# Mutating a minibinder against an Amygdalobacter helix-turn-helix protein

The target is a helix-turn-helix protein from Amygdalobacter.

Target sequence: MADLEKTEEINELLDLYLPLLTEKQQTALELVYQEDMSMQEAASLLGITKQTVHFNVQSGLKHITKLEANLHLLKRNKQLDTFISKYKQMKEANFDFSQLQADLTELQVGN

Starting binder sequence: SPYEGLSEEEIKELQAILREVIRLLINNAAVIKRGYDKYMRENEEAGEVDPDTVRAFKERGMKILESLERLQKSDREELLKEGEATAAAYAAAE

Co-folded model of the target and the binder:
């Protein structure tokens, strides 16, 4: 039932934004997403209720979503990865300066 | 992560630097493209296109990609250095 692609995106966002979250949010997200603990296991480790862990996870995910909506770090990284990969695979004979200029301009507008 | 240890305000500053460097790379690409288009226009009809000259133009374009790759992986000080280097390269090409 868990969406592996959504879980992977969450971990990518954590790699970028975890230091900007509150200490309680960081701890809960680290245990649940990076240590792969259940919320009950994290609650037992921390000496708090499962409801408190759930709150910290959900508030942390909301905070990350707001940060990405404001800063676009993941979107920018994925755009750069796609752009760089495209041109590193391009054969010299197929190199297209007009496409390069257009792609760079698109990157600037998207940010 | 180039953003580890930075405040939200510092991240915004790096994003502004990144946008400016990308703008300079766009200008560099335009200069290279104008030169390439002129070369091809003057030499293609006469059958005088030199493959080594075409390769040199494409190598200049590939340096733009190398700059982008460095920007993606750079911390704050490296982004500032890359911005200075990119601006110098653009000024020399003009």
């Amino acid at each position: 039932m868990a969406d592996l692609e959504k879980t992977e995106e969450i971990n990518e966002l954590l790699d970028l934004y975890l230091p900007l979250l509150t200490e309680k949010q960081q701890t809960a997200l680290e245990l649940v997403y990076q240590e792969d603990m259940s919320m009950q296991e994290a609650a037992s480790l921390l000496g708090i209720t499962k409801q408190t862990v759930h709150f910290n996870v959900q508030s942390g995910l909301k905070h990350i979503t707001k940060l990405e909506a404001n800063l676009h770090l993941l979107k920018r990284n994925k755009q750069l990865d796609t752009f760089i990969s495209k041109y590193k695979q391009m054969k010299e004979a197929n190199f297209d300066f007009s496409q390069l200029q257009a792609d760079l301009t698109e990157l600037q507008v998207g940010n | 992560s180039p953003y580890e240890g930075l405040s939200e305000e510092e991240i915004k500053e790096l994003q502004a630097i990144l946008r400016e460097v990308i703008r300079l790379l766009i200008n560099n690409a335009a200069v290279i493209k104008r030169g390439y288009d002129k070369y091809m226009r003057e030499n293609e009809e006469a059958g005088e296109v030199d493959p080594d000259t075409v390769r040199a133009f494409k190598e200049r374009g590939m340096k733009i990609l190398e700059s982008l790759e460095r920007l993606q992986k750079s911390d704050r000080e490296e982004l500032l250095k890359e911005g200075e280097a990119t601006a110098a390269a653009y000024a020399a090409a003009e």

Every structure here is predicted, and every binding outcome is inferred from those predictions rather than measured.

## 1. Y36M

Y36M is expected to reduce affinity relative to the starting design. Y36, on the binder's first helix, rests against target F97, and with methionine there the binder has no reliably predicted position on the target. A flexible chain is probably a poor substitute for a broad ring next to phenylalanine. The starting design remains the running best.

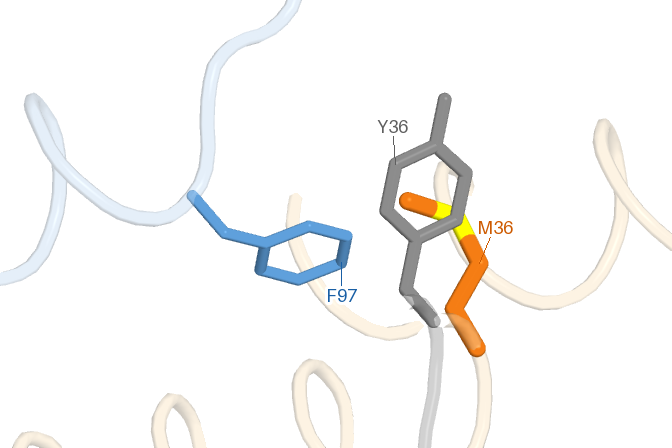
Y36M beside target F97, with the old side chain in gray, the new one in orange and the target in blue. Dashes in these pictures mark polar contacts in a single prediction; the description keeps to bonds found in a majority of the models.

## 2. Q15S

With Q15S, predicted binding is reduced, and the mutation is dropped. Binder Q15, earlier on helix 1, lies against target L73, whereas the serine variant cannot be placed with confidence. Serine is also polar but much shorter, which suggests that glutamine's reach matters here.

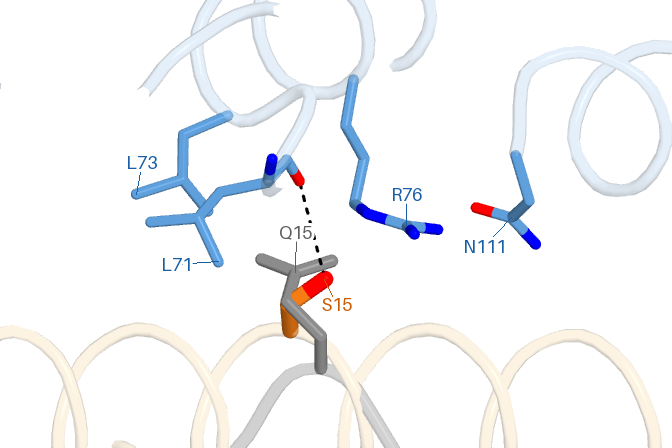
Q15S with target L71, L73, R76 and N111.

## 3. Y3R/K12F/I26N/Q72L

Y3R/K12F/I26N/Q72L leaves predicted binding essentially unchanged. Binder positions 3 and 12 lose their contacts with target L73 and L71, respectively. N26 still touches target L104 but exchanges packing on Q108 for a hydrogen bond to T105. On helix 2, L72 keeps target L80 and trades a hydrogen bond to D81 for contact with I84. Gains and losses may cancel, or each may be small. The starting design stays.

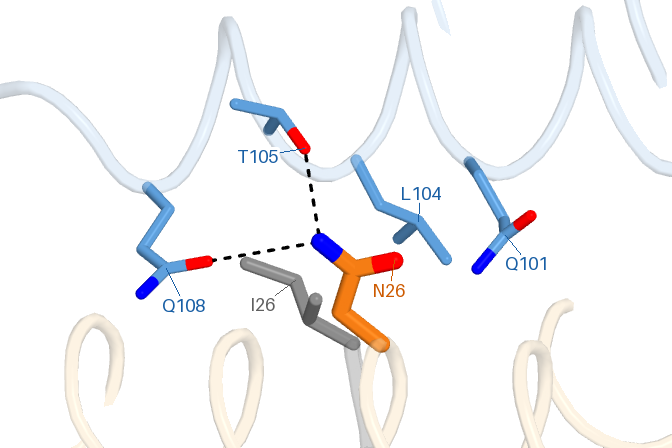
I26N with target Q101, L104, T105 and Q108.

## 4. Y36V

Y36V is predicted to diminish binding and is not kept. Where the binder's tyrosine met target F97, valine offers only a short branched group, and the modelled complex becomes uncertain. Both methionine and valine are hydrophobic, so the likely requirement is the size or aromatic character of tyrosine.

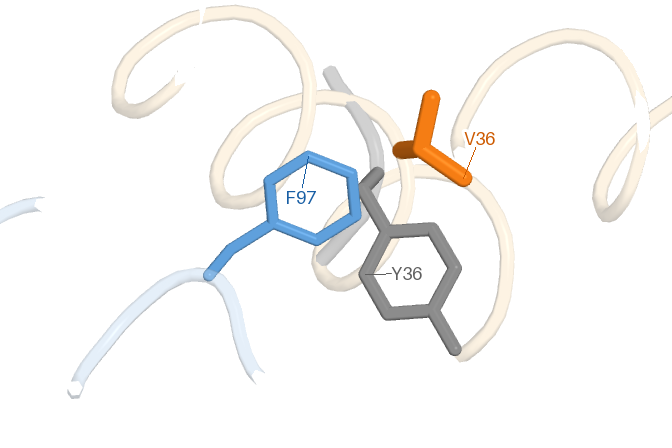
Y36V, overlaid on the earlier design's pose, beside target F97.

## 5. I11E/I32A/R55K/A88E

Predicted binding is reduced by I11E/I32A/R55K/A88E, so the running best stands. Beforehand, binder I11 sits against target L71 and L73, I32 against target F97, and R55 against target E92, while A88 on helix 3 makes no lasting contact. The variant has no dependable pose. A charge between leucines and a smaller side chain beside F97 are both plausible costs, but this design cannot separate them.

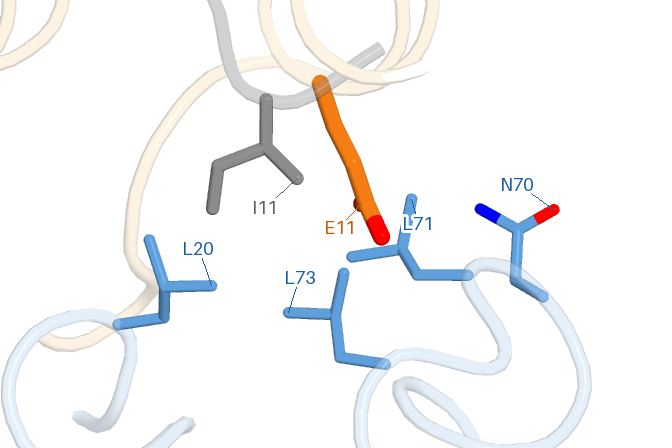
I11E, overlaid on the earlier design's pose, with target L20, N70, L71 and L73.

## 6. L68I

L68I is expected to enhance affinity greatly and becomes the running best. On binder helix 2, L68 contacts target F83 and L104. Isoleucine keeps these and adds target I84, while binder K33 picks up target Q101. Leucine and isoleucine are isomers, but isoleucine branches closer to the backbone, so the gain probably reflects a better shape match to this hydrophobic patch.

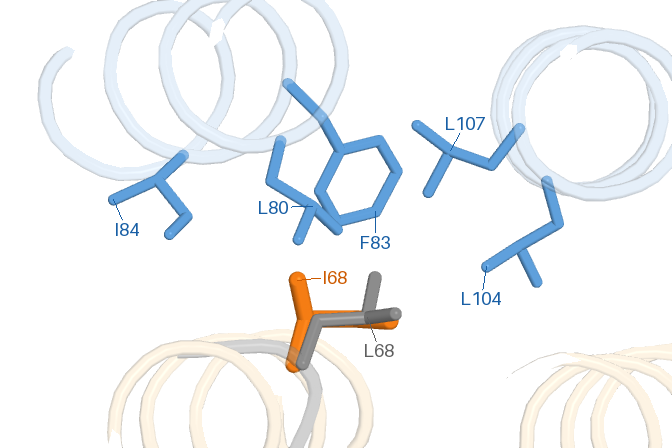
L68I among target L80, F83, I84, L104 and L107.

## 7. Q15L/R19S/K33I/I64F

Added to the L68I design, Q15L/R19S/K33I/I64F is predicted to diminish binding sharply and is discarded. Each replaced binder residue touches the target: Q15 at L73, R19 at N111, K33 at F97, S98 and Q101, and I64 at L104. No trustworthy arrangement emerges afterward. Losing long polar side chains could be responsible, as could crowding by the new phenylalanine, but none of these changes is isolated.

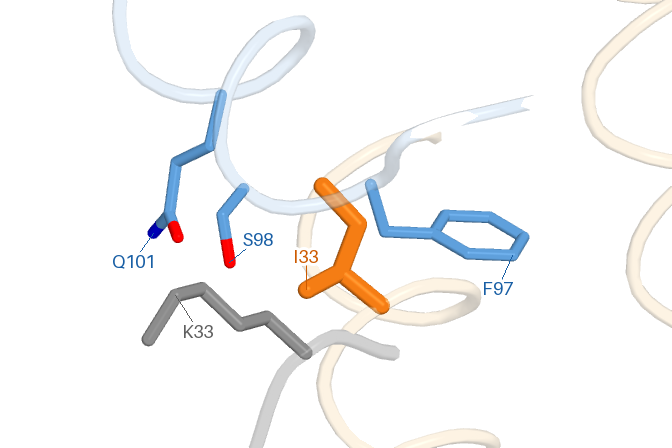
K33I with target F97, S98 and Q101.

## 8. E8W

E8W is expected to reduce affinity and is left behind. Near the start of binder helix 1, E8 hydrogen-bonds to target N70 and leans on L71. Tryptophan keeps L71 and reaches target L67 but loses the hydrogen bond. Binder R19 also ends up near target R76, bringing like charges together. The added hydrophobic contact apparently does not repay these costs.

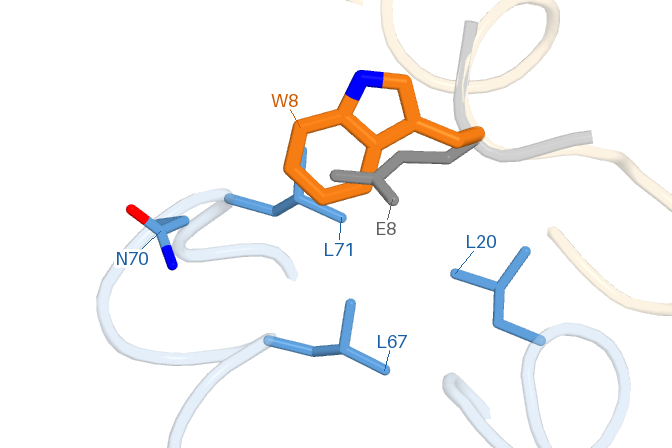
E8W with target L20, L67, N70 and L71.

## 9. L6Y/S7W/F57V/Q72K

With L6Y/S7W/F57V/Q72K, predicted binding is greatly reduced, and the L68I design remains the running best. Binder loop residues L6 and S7 have little contact to lose, with L6 only grazing target L20. F57, however, meets target F97, and Q72 lies against target L80 and I84 while hydrogen-bonding to D81. The variant's placement is too uncertain to show whether the bulkier loop or the altered helix 2 is to blame.

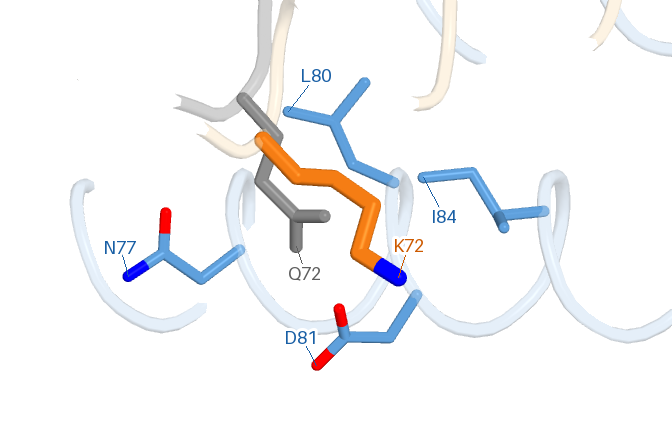
Q72K, overlaid on the earlier design's pose, with target N77, L80, D81 and I84.

## 10. I22T

I22T alone is predicted to diminish binding substantially and is rejected. In the middle of binder helix 1, I22 touches target L107 and Q108, but the smaller, more polar threonine retains only Q108. Binder Q15 also loses its packing on target L73, and K33 its packing on target Q101. Losses on both sides suggest that isoleucine helps seat the whole helix.

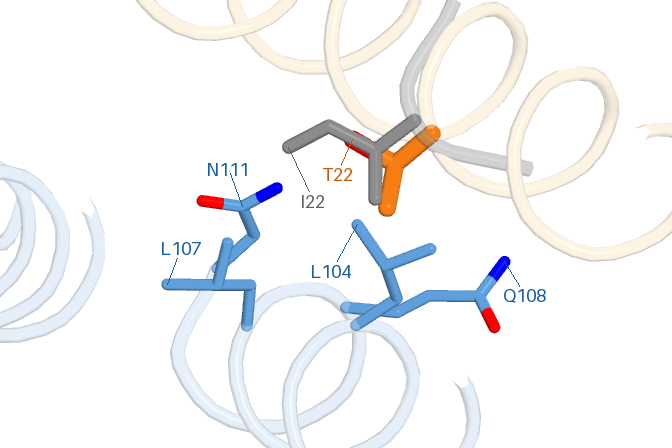
I22T with target L104, L107, Q108 and N111.

## 11. L18D

Predicted binding is improved by L18D, which joins L68I in the running best. L18, on binder helix 1, rests on target R76. Aspartate might be expected to form a salt bridge there, yet it makes no persistent target contact. The gains are at the binder's N-terminus, where S1 hydrogen-bonds to the backbone of target L16, and S1 and E4 touch target P19. Meanwhile binder K33 and F57 lose target Q101 and F97, respectively. The binder may settle differently, but the local contacts do not explain the result.

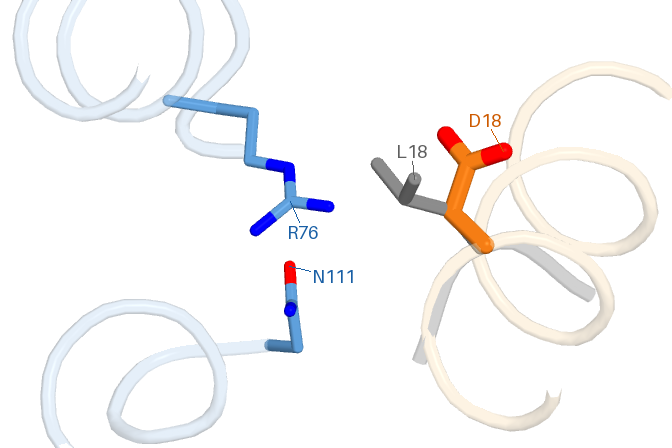
L18D with target R76 and N111.

## 12. L65V/E66D/S74G/E94Q

L65V/E66D/S74G/E94Q is predicted to boost binding, and all four mutations are carried forward. On binder helix 2, V65 touches target F83 as well as Y87, and D66 forms a salt bridge with target K88 that E66 did not. Binder K33 and F57 regain target Q101 and F97, and M62 gains target Y87. Loop positions 74 and 94 have no regular contact before or after. The shorter side chains at 65 and 66 may let the helix fit more closely, although no single mutation can be credited.

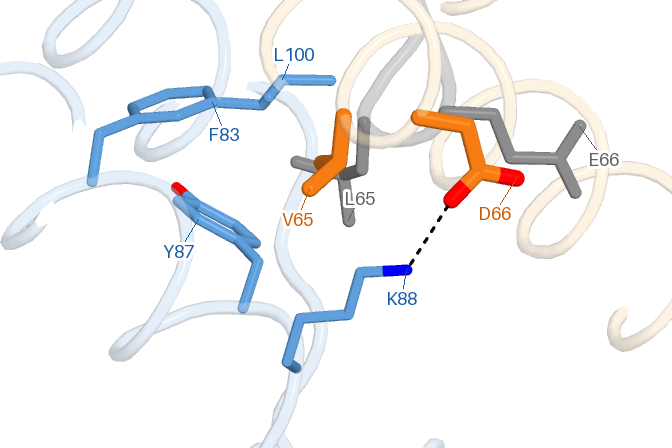
L65V/E66D with target F83, Y87, K88 and L100.

## 13. I22V/I32V/K58R/I68K

I22V/I32V/K58R/I68K is expected to reduce affinity severely, so design 12 stays. The binder's valines keep the partners of the isoleucines they replace, and R58 shifts a hydrogen bond from the backbone of target E92 to that of M90. K68 loses target I84 and puts a charged side chain among F83, L104 and L107, a likely but unproven cause. The binder's N-terminus also lets go of target L16 and P19, and binder R19 approaches the similarly charged target R76.

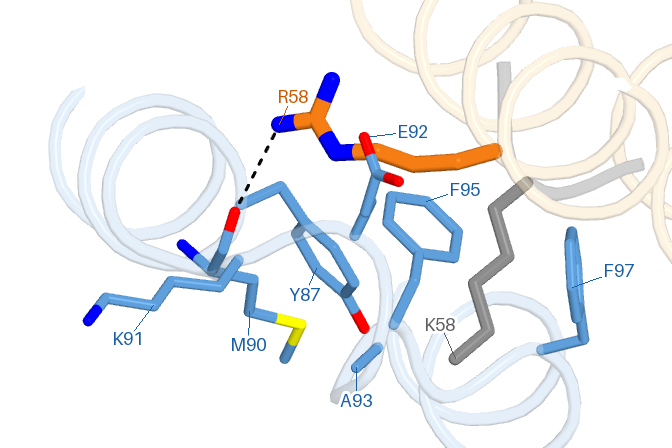
K58R with target Y87, M90, K91, E92, A93, F95 and F97.

## 14. F57I

After F57I, predicted binding is about the same, and the running best keeps phenylalanine. Either side chain on binder helix 2 reaches target F97, so a ring seems dispensable here, in contrast to position 36. Binder Q72 loses a hydrogen bond to target N77 with no evident penalty.

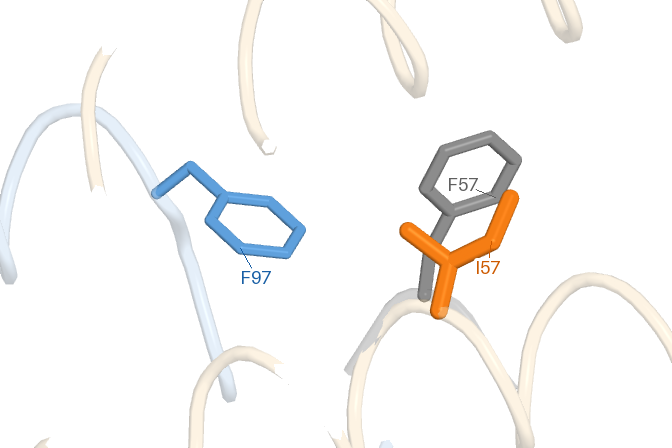
F57I beside target F97.

## 15. E48R

E48R has no clear effect on predicted binding and is not adopted. This binder loop position makes no sustained target contact with either side chain, which probably explains why even a charge reversal is tolerated.

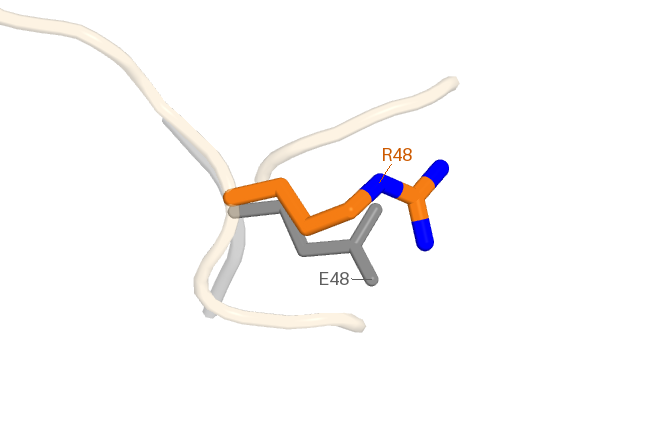
E48R, with no target residue near enough to draw.

## 16. R23Y

Expected affinity holds steady with R23Y, leaving the running best as it is. On binder helix 1, arginine and tyrosine alike only brush target Q108, and binder Q72 again loses a hydrogen bond to target N77. A ring at the rim of the interface seems to add little when it has so little surface to cover.

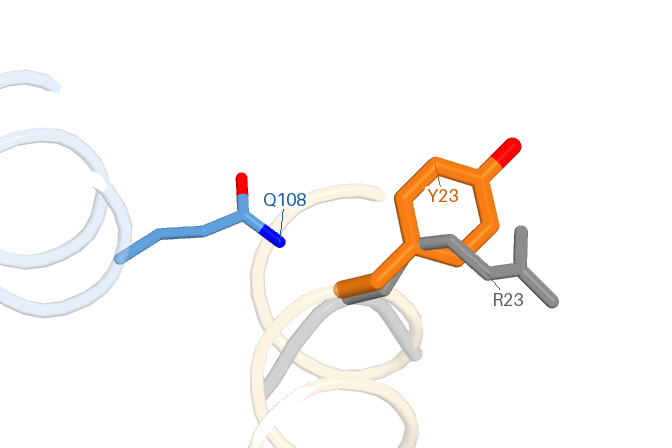
R23Y beside target Q108.

## 17. M62W

M62W leaves predicted binding roughly level and is not retained. M62, on binder helix 2, lies against target Y87 and F95. Tryptophan keeps F95, spreads over target M90, K91 and E92, and hydrogen-bonds to the backbone of Y87. However, the salt bridge from binder D66 to target K88 disappears, which may offset the broader contact.

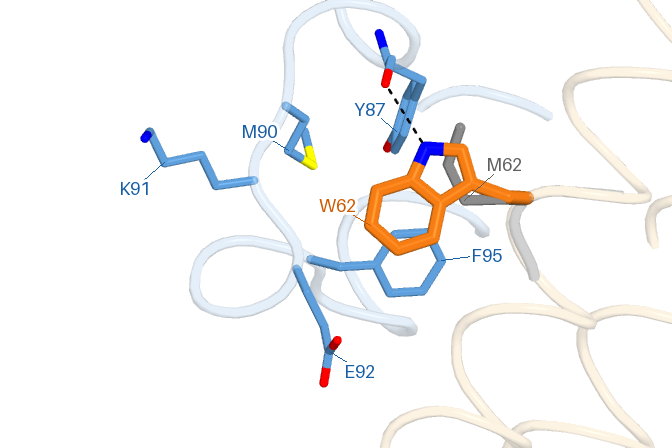
M62W with target Y87, M90, K91, E92 and F95.

## 18. N28E/D37E/E48R/Y90E

Predicted binding is effectively unchanged by N28E/D37E/E48R/Y90E, and the set is dropped. These binder positions, spread over helix 1, a loop and helix 3, do not consistently touch the target in either design, so their new charges presumably matter little. Binder K33 loses target Q101 at no apparent cost.

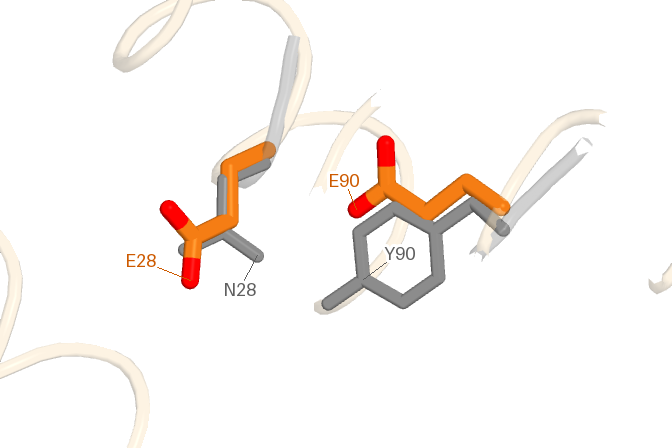
N28E/Y90E, with no target residue near enough to draw.

## 19. F57Y

F57Y is expected neither to enhance nor to reduce affinity appreciably, so the running best stands. Tyrosine contacts target F97 just as phenylalanine and isoleucine do, suggesting that this binder position accepts a range of bulky side chains.

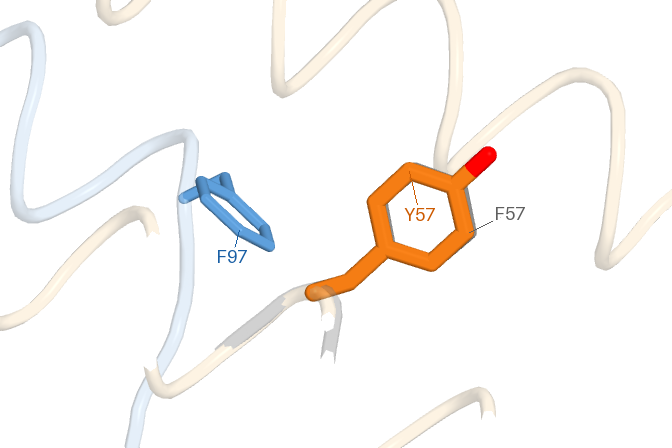
F57Y beside target F97.

## The overall best and what the target wants

The overall best is design 12, which carries L18D/L65V/E66D/L68I/S74G/E94Q. Its predicted binding is greatly improved over the start, and its interface is modelled with confidence.

Final binder sequence: SPYEGLSEEEIKELQAIDREVIRLLINNAAVIKRGYDKYMRENEEAGEVDPDTVRAFKERGMKIVDSIERLQKGDREELLKEGEATAAAYAAAQ

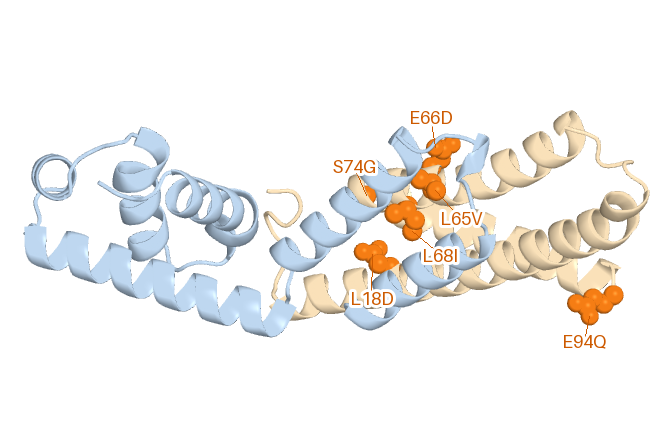
The whole final complex, with the target in pale blue, the binder in pale orange and side chains that differ from the start as orange spheres.

The predictions favor a binder whose second helix fits closely against the target's hydrophobic F83, I84, Y87, L104 and L107. Isoleucine at binder position 68 is the clearest preference, with V65 and D66 supported only as part of a group. Polar contacts border this patch: binder D66 and E69 pair with target K88, Q72 hydrogen-bonds to target N77 and D81, and K58 to the backbone of target E92.

Along helix 1, the predictions favor aromatic Y36 against target F97, hydrophobic I22 beside target Q108, and the long polar side chains of Q15 and E8 near target L71. They also prefer aspartate to leucine at binder position 18, apparently for indirect reasons. Binder position 57 accepts phenylalanine, tyrosine or isoleucine, position 62 accepts methionine or tryptophan, and the changes tried at 23 and 48 make little difference.

The changes to avoid in the binder, according to these models, are replacing the ring at 36 with a smaller nonaromatic group, shortening 15, making 22 small and polar, and putting tryptophan at 8. More tentatively, they argue against a charge at 68 and against anything that brings binder R19 close to target R76.